The target is the PASTA domain of the serine/threonine-protein kinase PknB from Mycolicibacterium smegmatis.

Target sequence: GPEQALVPDVAGLTPTQARQKLKDAGFEKFRESPSPSTPEQKGRVLATNPQANQTAAIINEITIVVGA

Starting nanobody, numbered sequentially along the chain: EVQLLESGGGEVQPGGSLRLSCAASGFTISKYVNSWYRQAPGKQREWVSTITPEGVTVYAESVKGRFTISRDNAKNTLYLQMSSLRAEDTAVYYCAAFNGYVIEDGDVPVSDFSYWGQGTLVTVKP

All structures and binding outcomes here were computed, and none was measured.

The first design carried G100Y/V110L in the binder's CDR3, where neither Gly100 nor Val110 had steady contact with the target. The pair was predicted to boost binding greatly and became the running best. The pose shifted, Tyr100 lay against target Pro34, Pro36 and Ala68, and binder Pro109 gained contact with target Val66 and Ala68. Leu110 found no steady partner. Aromatic rings stack well on prolines, which may explain the gain, though neither mutation was tested alone.

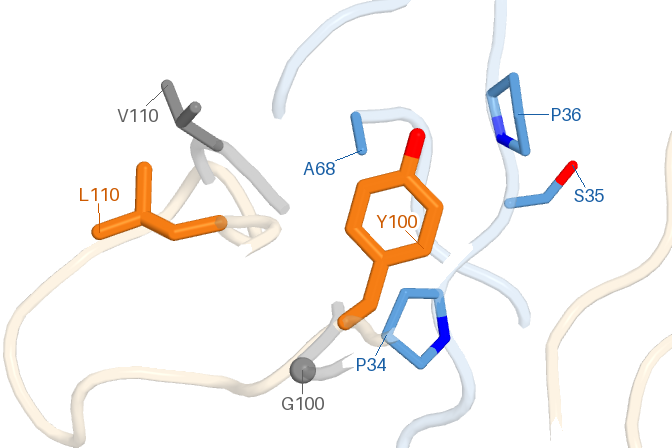
G100Y/V110L near target Pro34, Ser35, Pro36 and Ala68, with the old binder laid onto the new pose, old side chains gray, new ones orange and target residues blue. In every panel, a dashed line is a polar contact in that particular model; a bond that most other predictions lack is treated as absent in the text.

Next came I103D/P109K, also in CDR3. Binder Ile103 had no lasting contact, while Pro109 rested on target Pro34, Val66 and Ala68. Predicted binding was essentially unchanged, and the running best stayed. Asp103 made no steady contact, and Lys109 only grazed target Pro34. Binder Tyr100 lost target Pro36 and Ala68, and binder Asp107 neared the like-charged target Glu32. New contacts, from binder Val33 to target Pro34 and binder Glu54 to target Thr63, may have offset these costs.

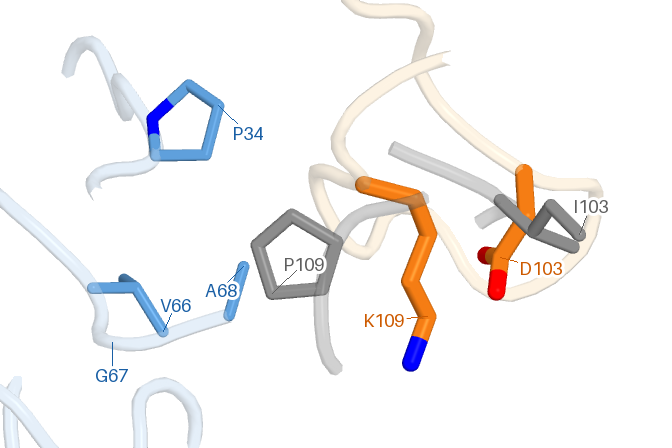
I103D/P109K with target Pro34, Val66, Gly67 and Ala68.

V33L/T50W enlarged two binder residues. Val33 in CDR1 had brushed target Pro34, Ser35 and Pro36, while Thr50 in CDR2 had hydrogen-bonded to target Ser35 and packed against it and Pro36. The predicted effect was strongly negative. The binder could not be placed reliably, leaving no contacts to interpret. Tryptophan may have been too bulky for the threonine's site, but the leucine could also have contributed.

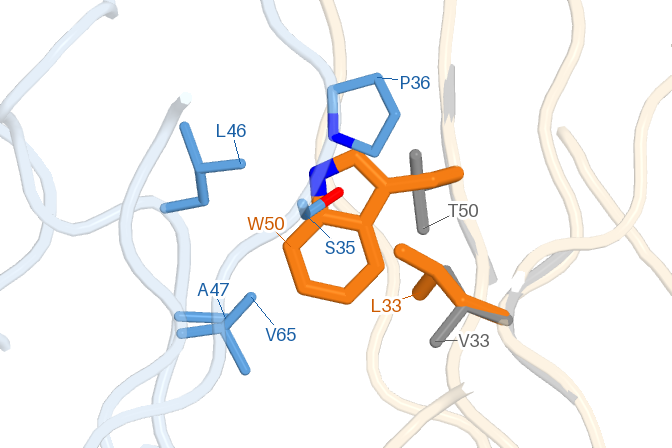
V33L/T50W, with the old binder overlaid on the new pose, near target Ser35, Pro36, Leu46, Ala47 and Val65.

P53V/P109K replaced two binder prolines: Pro53 in CDR2, which skimmed target Ser33, and Pro109, which sat on target Pro34, Val66 and Ala68. This design was predicted to diminish binding. Val53 kept the same light touch, but Lys109 had no steady partner, and binder Phe98 and Tyr100 both left target Pro36. Lost nonpolar packing was a plausible cause.

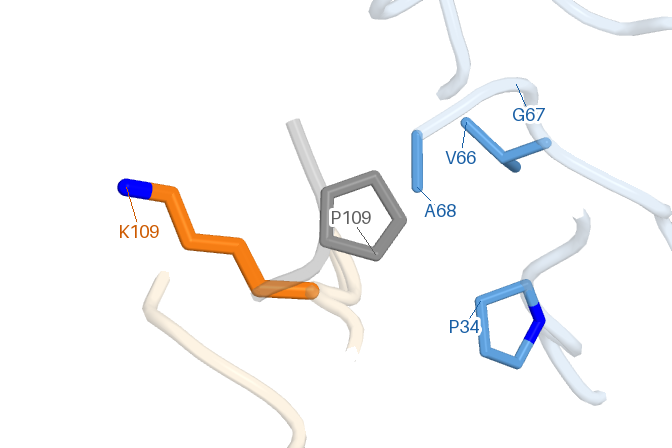
P109K with target Pro34, Val66, Gly67 and Ala68.

E54S changed a single CDR2 residue. Binder Glu54 had lain against target Arg31, forming a salt bridge with it and a hydrogen bond with target Ser33. The mutation was predicted to diminish binding sharply. Ser54 scarcely reached target Thr63, the pose moved, and binder Thr50, Phe98 and Tyr100 all lost target Pro36. Despite new CDR3 contacts with target Arg31 and Glu32, the binder apparently needed glutamate's length and charge to stay in position.

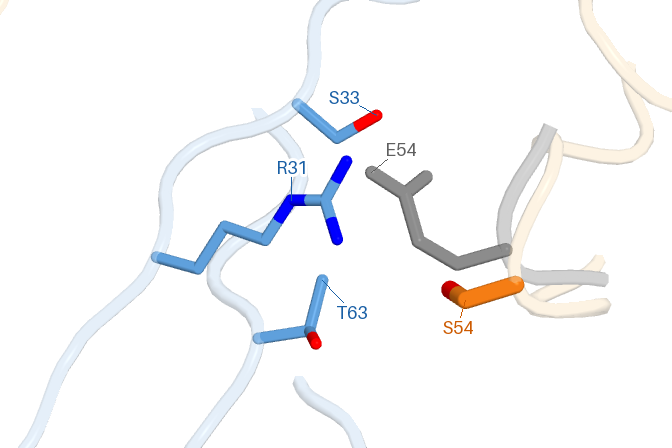
E54S with target Arg31, Ser33 and Thr63.

In T52V, the residue replaced was binder Thr52 in CDR2, which had only lightly touched target Ser33 and Pro34. The predicted effect was slightly positive, and this design became the running best. Val52 packed against target Ser33. Valine resembles threonine with a methyl in place of the hydroxyl, so it may have fitted the same space without the cost of burying a polar group.

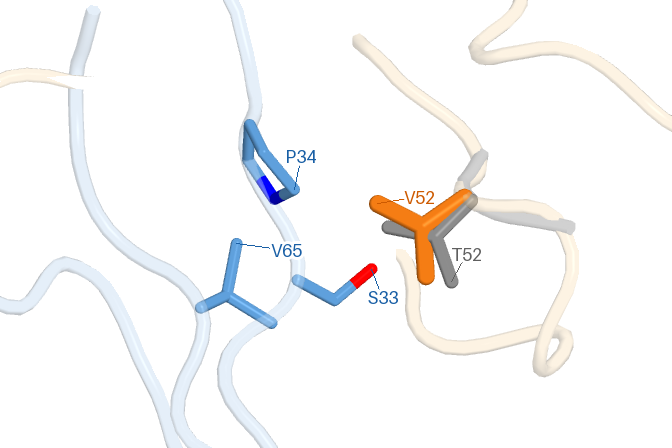
T52V with target Ser33, Pro34 and Val65.

P109K was then made alone, removing the binder ring that lay on target Pro34, Val66 and Ala68. Its predicted effect was negative. Lys109 made no steady contact, and amid several rearrangements binder Tyr37 lost target Pro36. In this background, a flexible, charged side chain seemed a poor substitute for proline on a nonpolar patch.

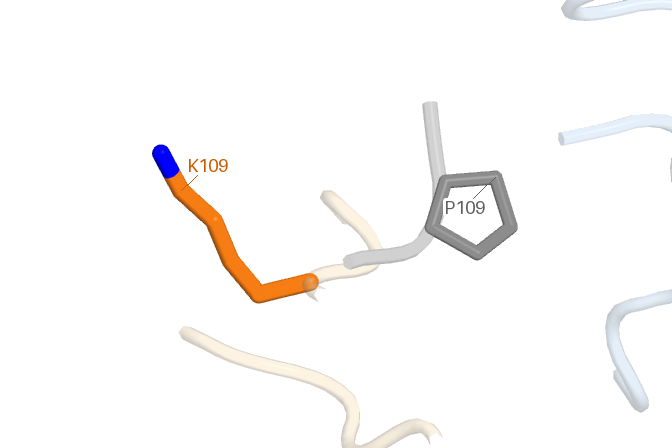
P109K, with the old binder overlaid on the new pose and no target residue near enough to draw.

P53I/I103D altered two binder residues with little part in the interface: Pro53 grazed target Ser33, and Ile103 had no steady partner. The predicted effect was about neutral, so neither mutation was kept. Ile53 and Asp103 were as uninvolved as their predecessors. Binder Val52 took over target Val65 from binder Val58, and binder Glu54 reached target Thr63, perhaps balancing the packing that binder Tyr100 lost.

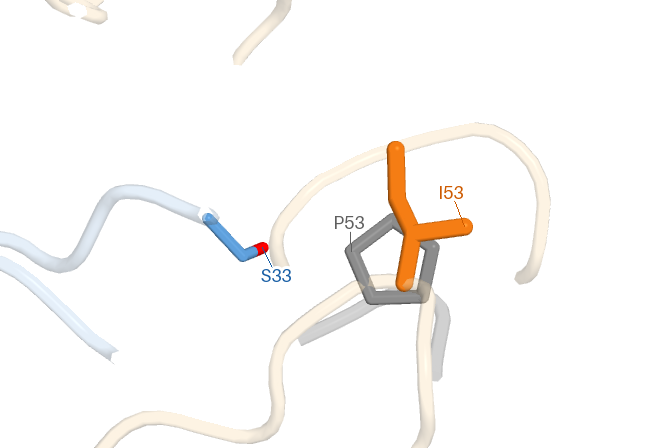
P53I beside target Ser33.

V56S/V108T made two binder valines polar. Val56 in CDR2 had nestled against target Asn49, Thr63 and Val65, and Val108 in CDR3 against target Lys42. Together the mutations were predicted to diminish binding greatly. Ser56 hydrogen-bonded to target Asn49, Thr108 just brushed target Ala68, and binder Glu54 lost its bonds to target Arg31 and Ser33. New hydrogen bonds probably could not repay the lost packing and salt bridge, although each mutation's share was unknown.

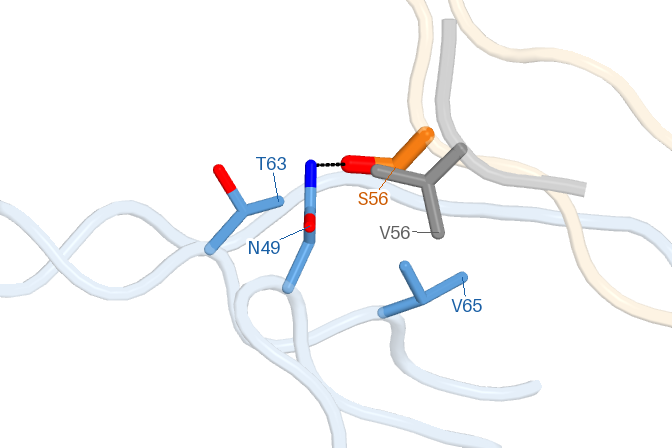
V56S with target Asn49, Thr63 and Val65.

I103D/P109K was tried again, now with Val52 in the binder. As before, binder Ile103 had no steady contact and Pro109 lay on target Pro34, Val66 and Ala68. The pair was predicted to boost binding slightly and entered the running best. Asp103 had no steady partner and Lys109 only skimmed target Pro34, but binder Val33, Val52 and Glu54 gained target Pro34, Val65 and Thr63, respectively. Since P109K alone had been unfavorable in this same background, Asp103 appeared to compensate for it, in a way the contacts did not explain.

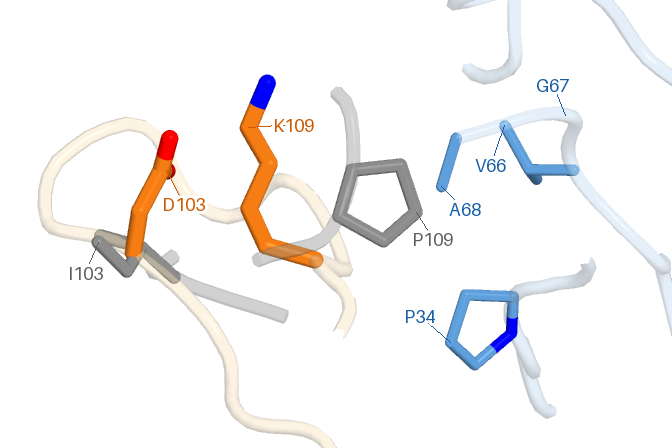
I103D/P109K near target Pro34, Val66, Gly67 and Ala68.

V52K/E54H changed CDR2, where binder Val52 touched target Ser33 and Val65. Binder Glu54 bridged to target Arg31, hydrogen-bonded to Ser33 and leaned on Thr63. A large negative effect was predicted, and no dependable pose emerged. Removing the acid while adding a positive charge near target Arg31 was a likely cause, consistent with E54S, though lysine might also have crowded the valine's site.

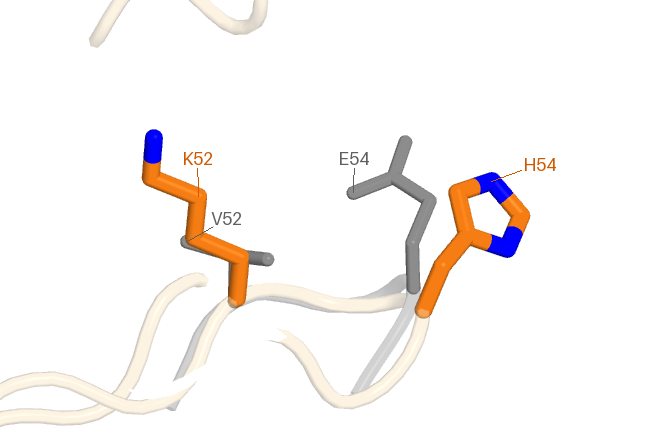
V52K/E54H, with the old binder overlaid on the new pose and no target residue within drawing range.

V33Y/Y100Q replaced binder Val33 and Tyr100, both of which rested on target Pro34. The design was predicted to diminish binding. Tyr33 kept that contact and hydrogen-bonded to target Ser33, but Gln100 had no steady partner, and binder Tyr37, Thr50 and Val52 each lost packing. Either the missing ring at binder position 100 or the added bulk at 33 could have been responsible.

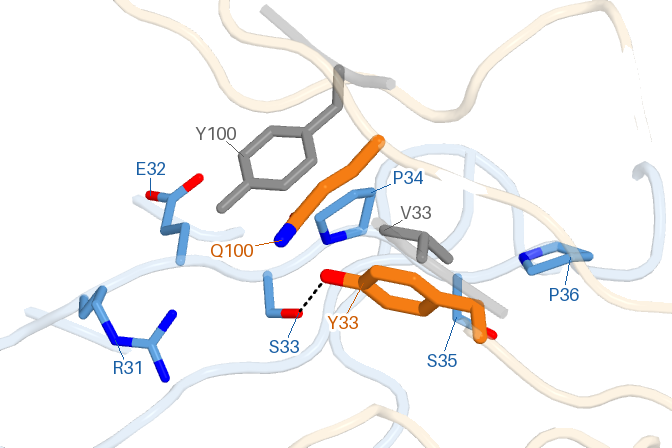
V33Y/Y100Q along the target stretch from Arg31 to Pro36.

In V33K/K109I, both old binder residues faced target Pro34, with Val33 packed against it and Lys109 just touching. The predicted effect was strongly negative. Lys33 hydrogen-bonded to target Ser33 and the Pro34 backbone, while Ile109 made no steady contact. The pose shifted, and binder Thr50 lost its hold on target Ser35 and Pro36. Accommodating the long lysine may have displaced the binder, but that mutation was not tested separately.

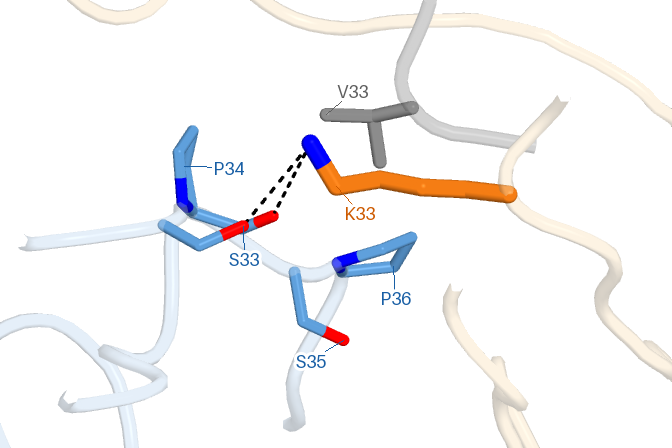
V33K with target Ser33, Pro34, Ser35 and Pro36.

V108Q/L110W enlarged two CDR3 residues. In the running best, binder Val108 lay against target Glu32, Pro34 and Val66, and binder Leu110 had come to rest on target Pro34, Pro36 and Ala68. These mutations were predicted to diminish binding. Gln108 kept target Pro34 and hydrogen-bonded to the Glu32 backbone but lost Val66, while Trp110 added target Ser35 to the leucine's contacts. The larger side chains may have disturbed the wider fit, since binder Val33 and Glu54 both lost packing.

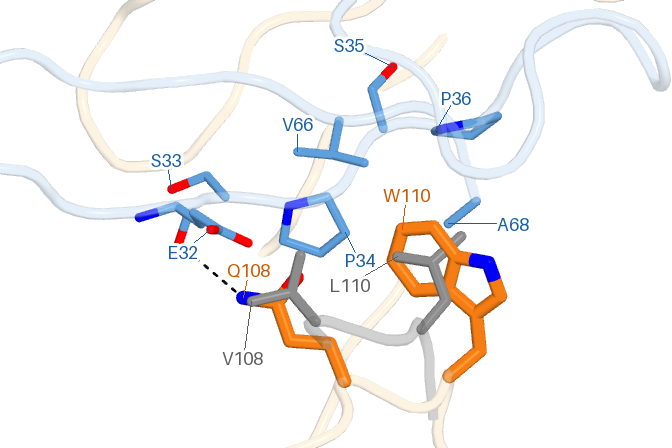
V108Q/L110W with target Glu32 through Pro36, Val66 and Ala68.

V33I added one carbon to binder Val33, which sat against target Pro34. Predicted binding hardly changed, and the running best kept its valine. Ile33 made the same contact, suggesting that the site had room for a slightly larger nonpolar group but gained nothing from it.

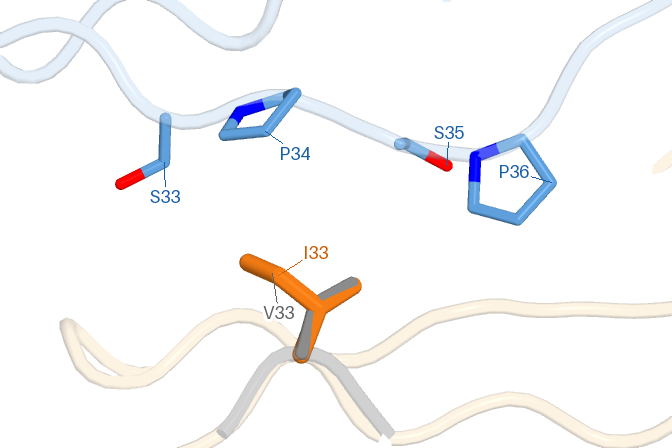
V33I with target Ser33, Pro34, Ser35 and Pro36.

The best design overall carried T52V/G100Y/I103D/P109K/V110L. It was predicted to bind far better than the start, with moderate confidence in its modelled interface.

Its sequence: EVQLLESGGGEVQPGGSLRLSCAASGFTISKYVNSWYRQAPGKQREWVSTIVPEGVTVYAESVKGRFTISRDNAKNTLYLQMSSLRAEDTAVYYCAAFNYYVDEDGDVKLSDFSYWGQGTLVTVKP

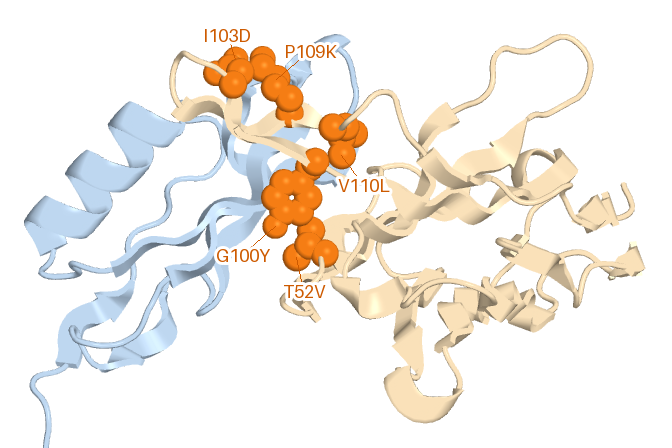
The whole final complex, with the target pale blue, the binder pale orange and side chains that differ from the start as orange spheres.

The predictions favored a binder that covered the target's Pro34 and Pro36 with aromatic and nonpolar side chains: Val33, Tyr37, Trp47, Phe98, Tyr100, Val108 and Leu110. The one large gain came when Tyr100 and Leu110 arrived together. In CDR2, they favored compact valines at binder positions 52, 56 and 58, over target Ser33, Leu46, Asn49, Thr63 and Val65. Two polar contacts appeared to set the pose: binder Glu54 with target Arg31 and Ser33, supported by a single mutation, and binder Thr50 with target Ser35, supported less directly.

The changes to avoid, mostly inferred from paired mutations, were loss of the acid at binder position 54, much greater bulk or a positive charge at 33, 50 or 52, polar replacements at 56, 100 or 108, and tryptophan at 110. Binder Lys109 was tolerated only alongside Asp103. Added hydrogen bonds did not improve predicted binding when they came at the expense of existing packing or the salt bridge.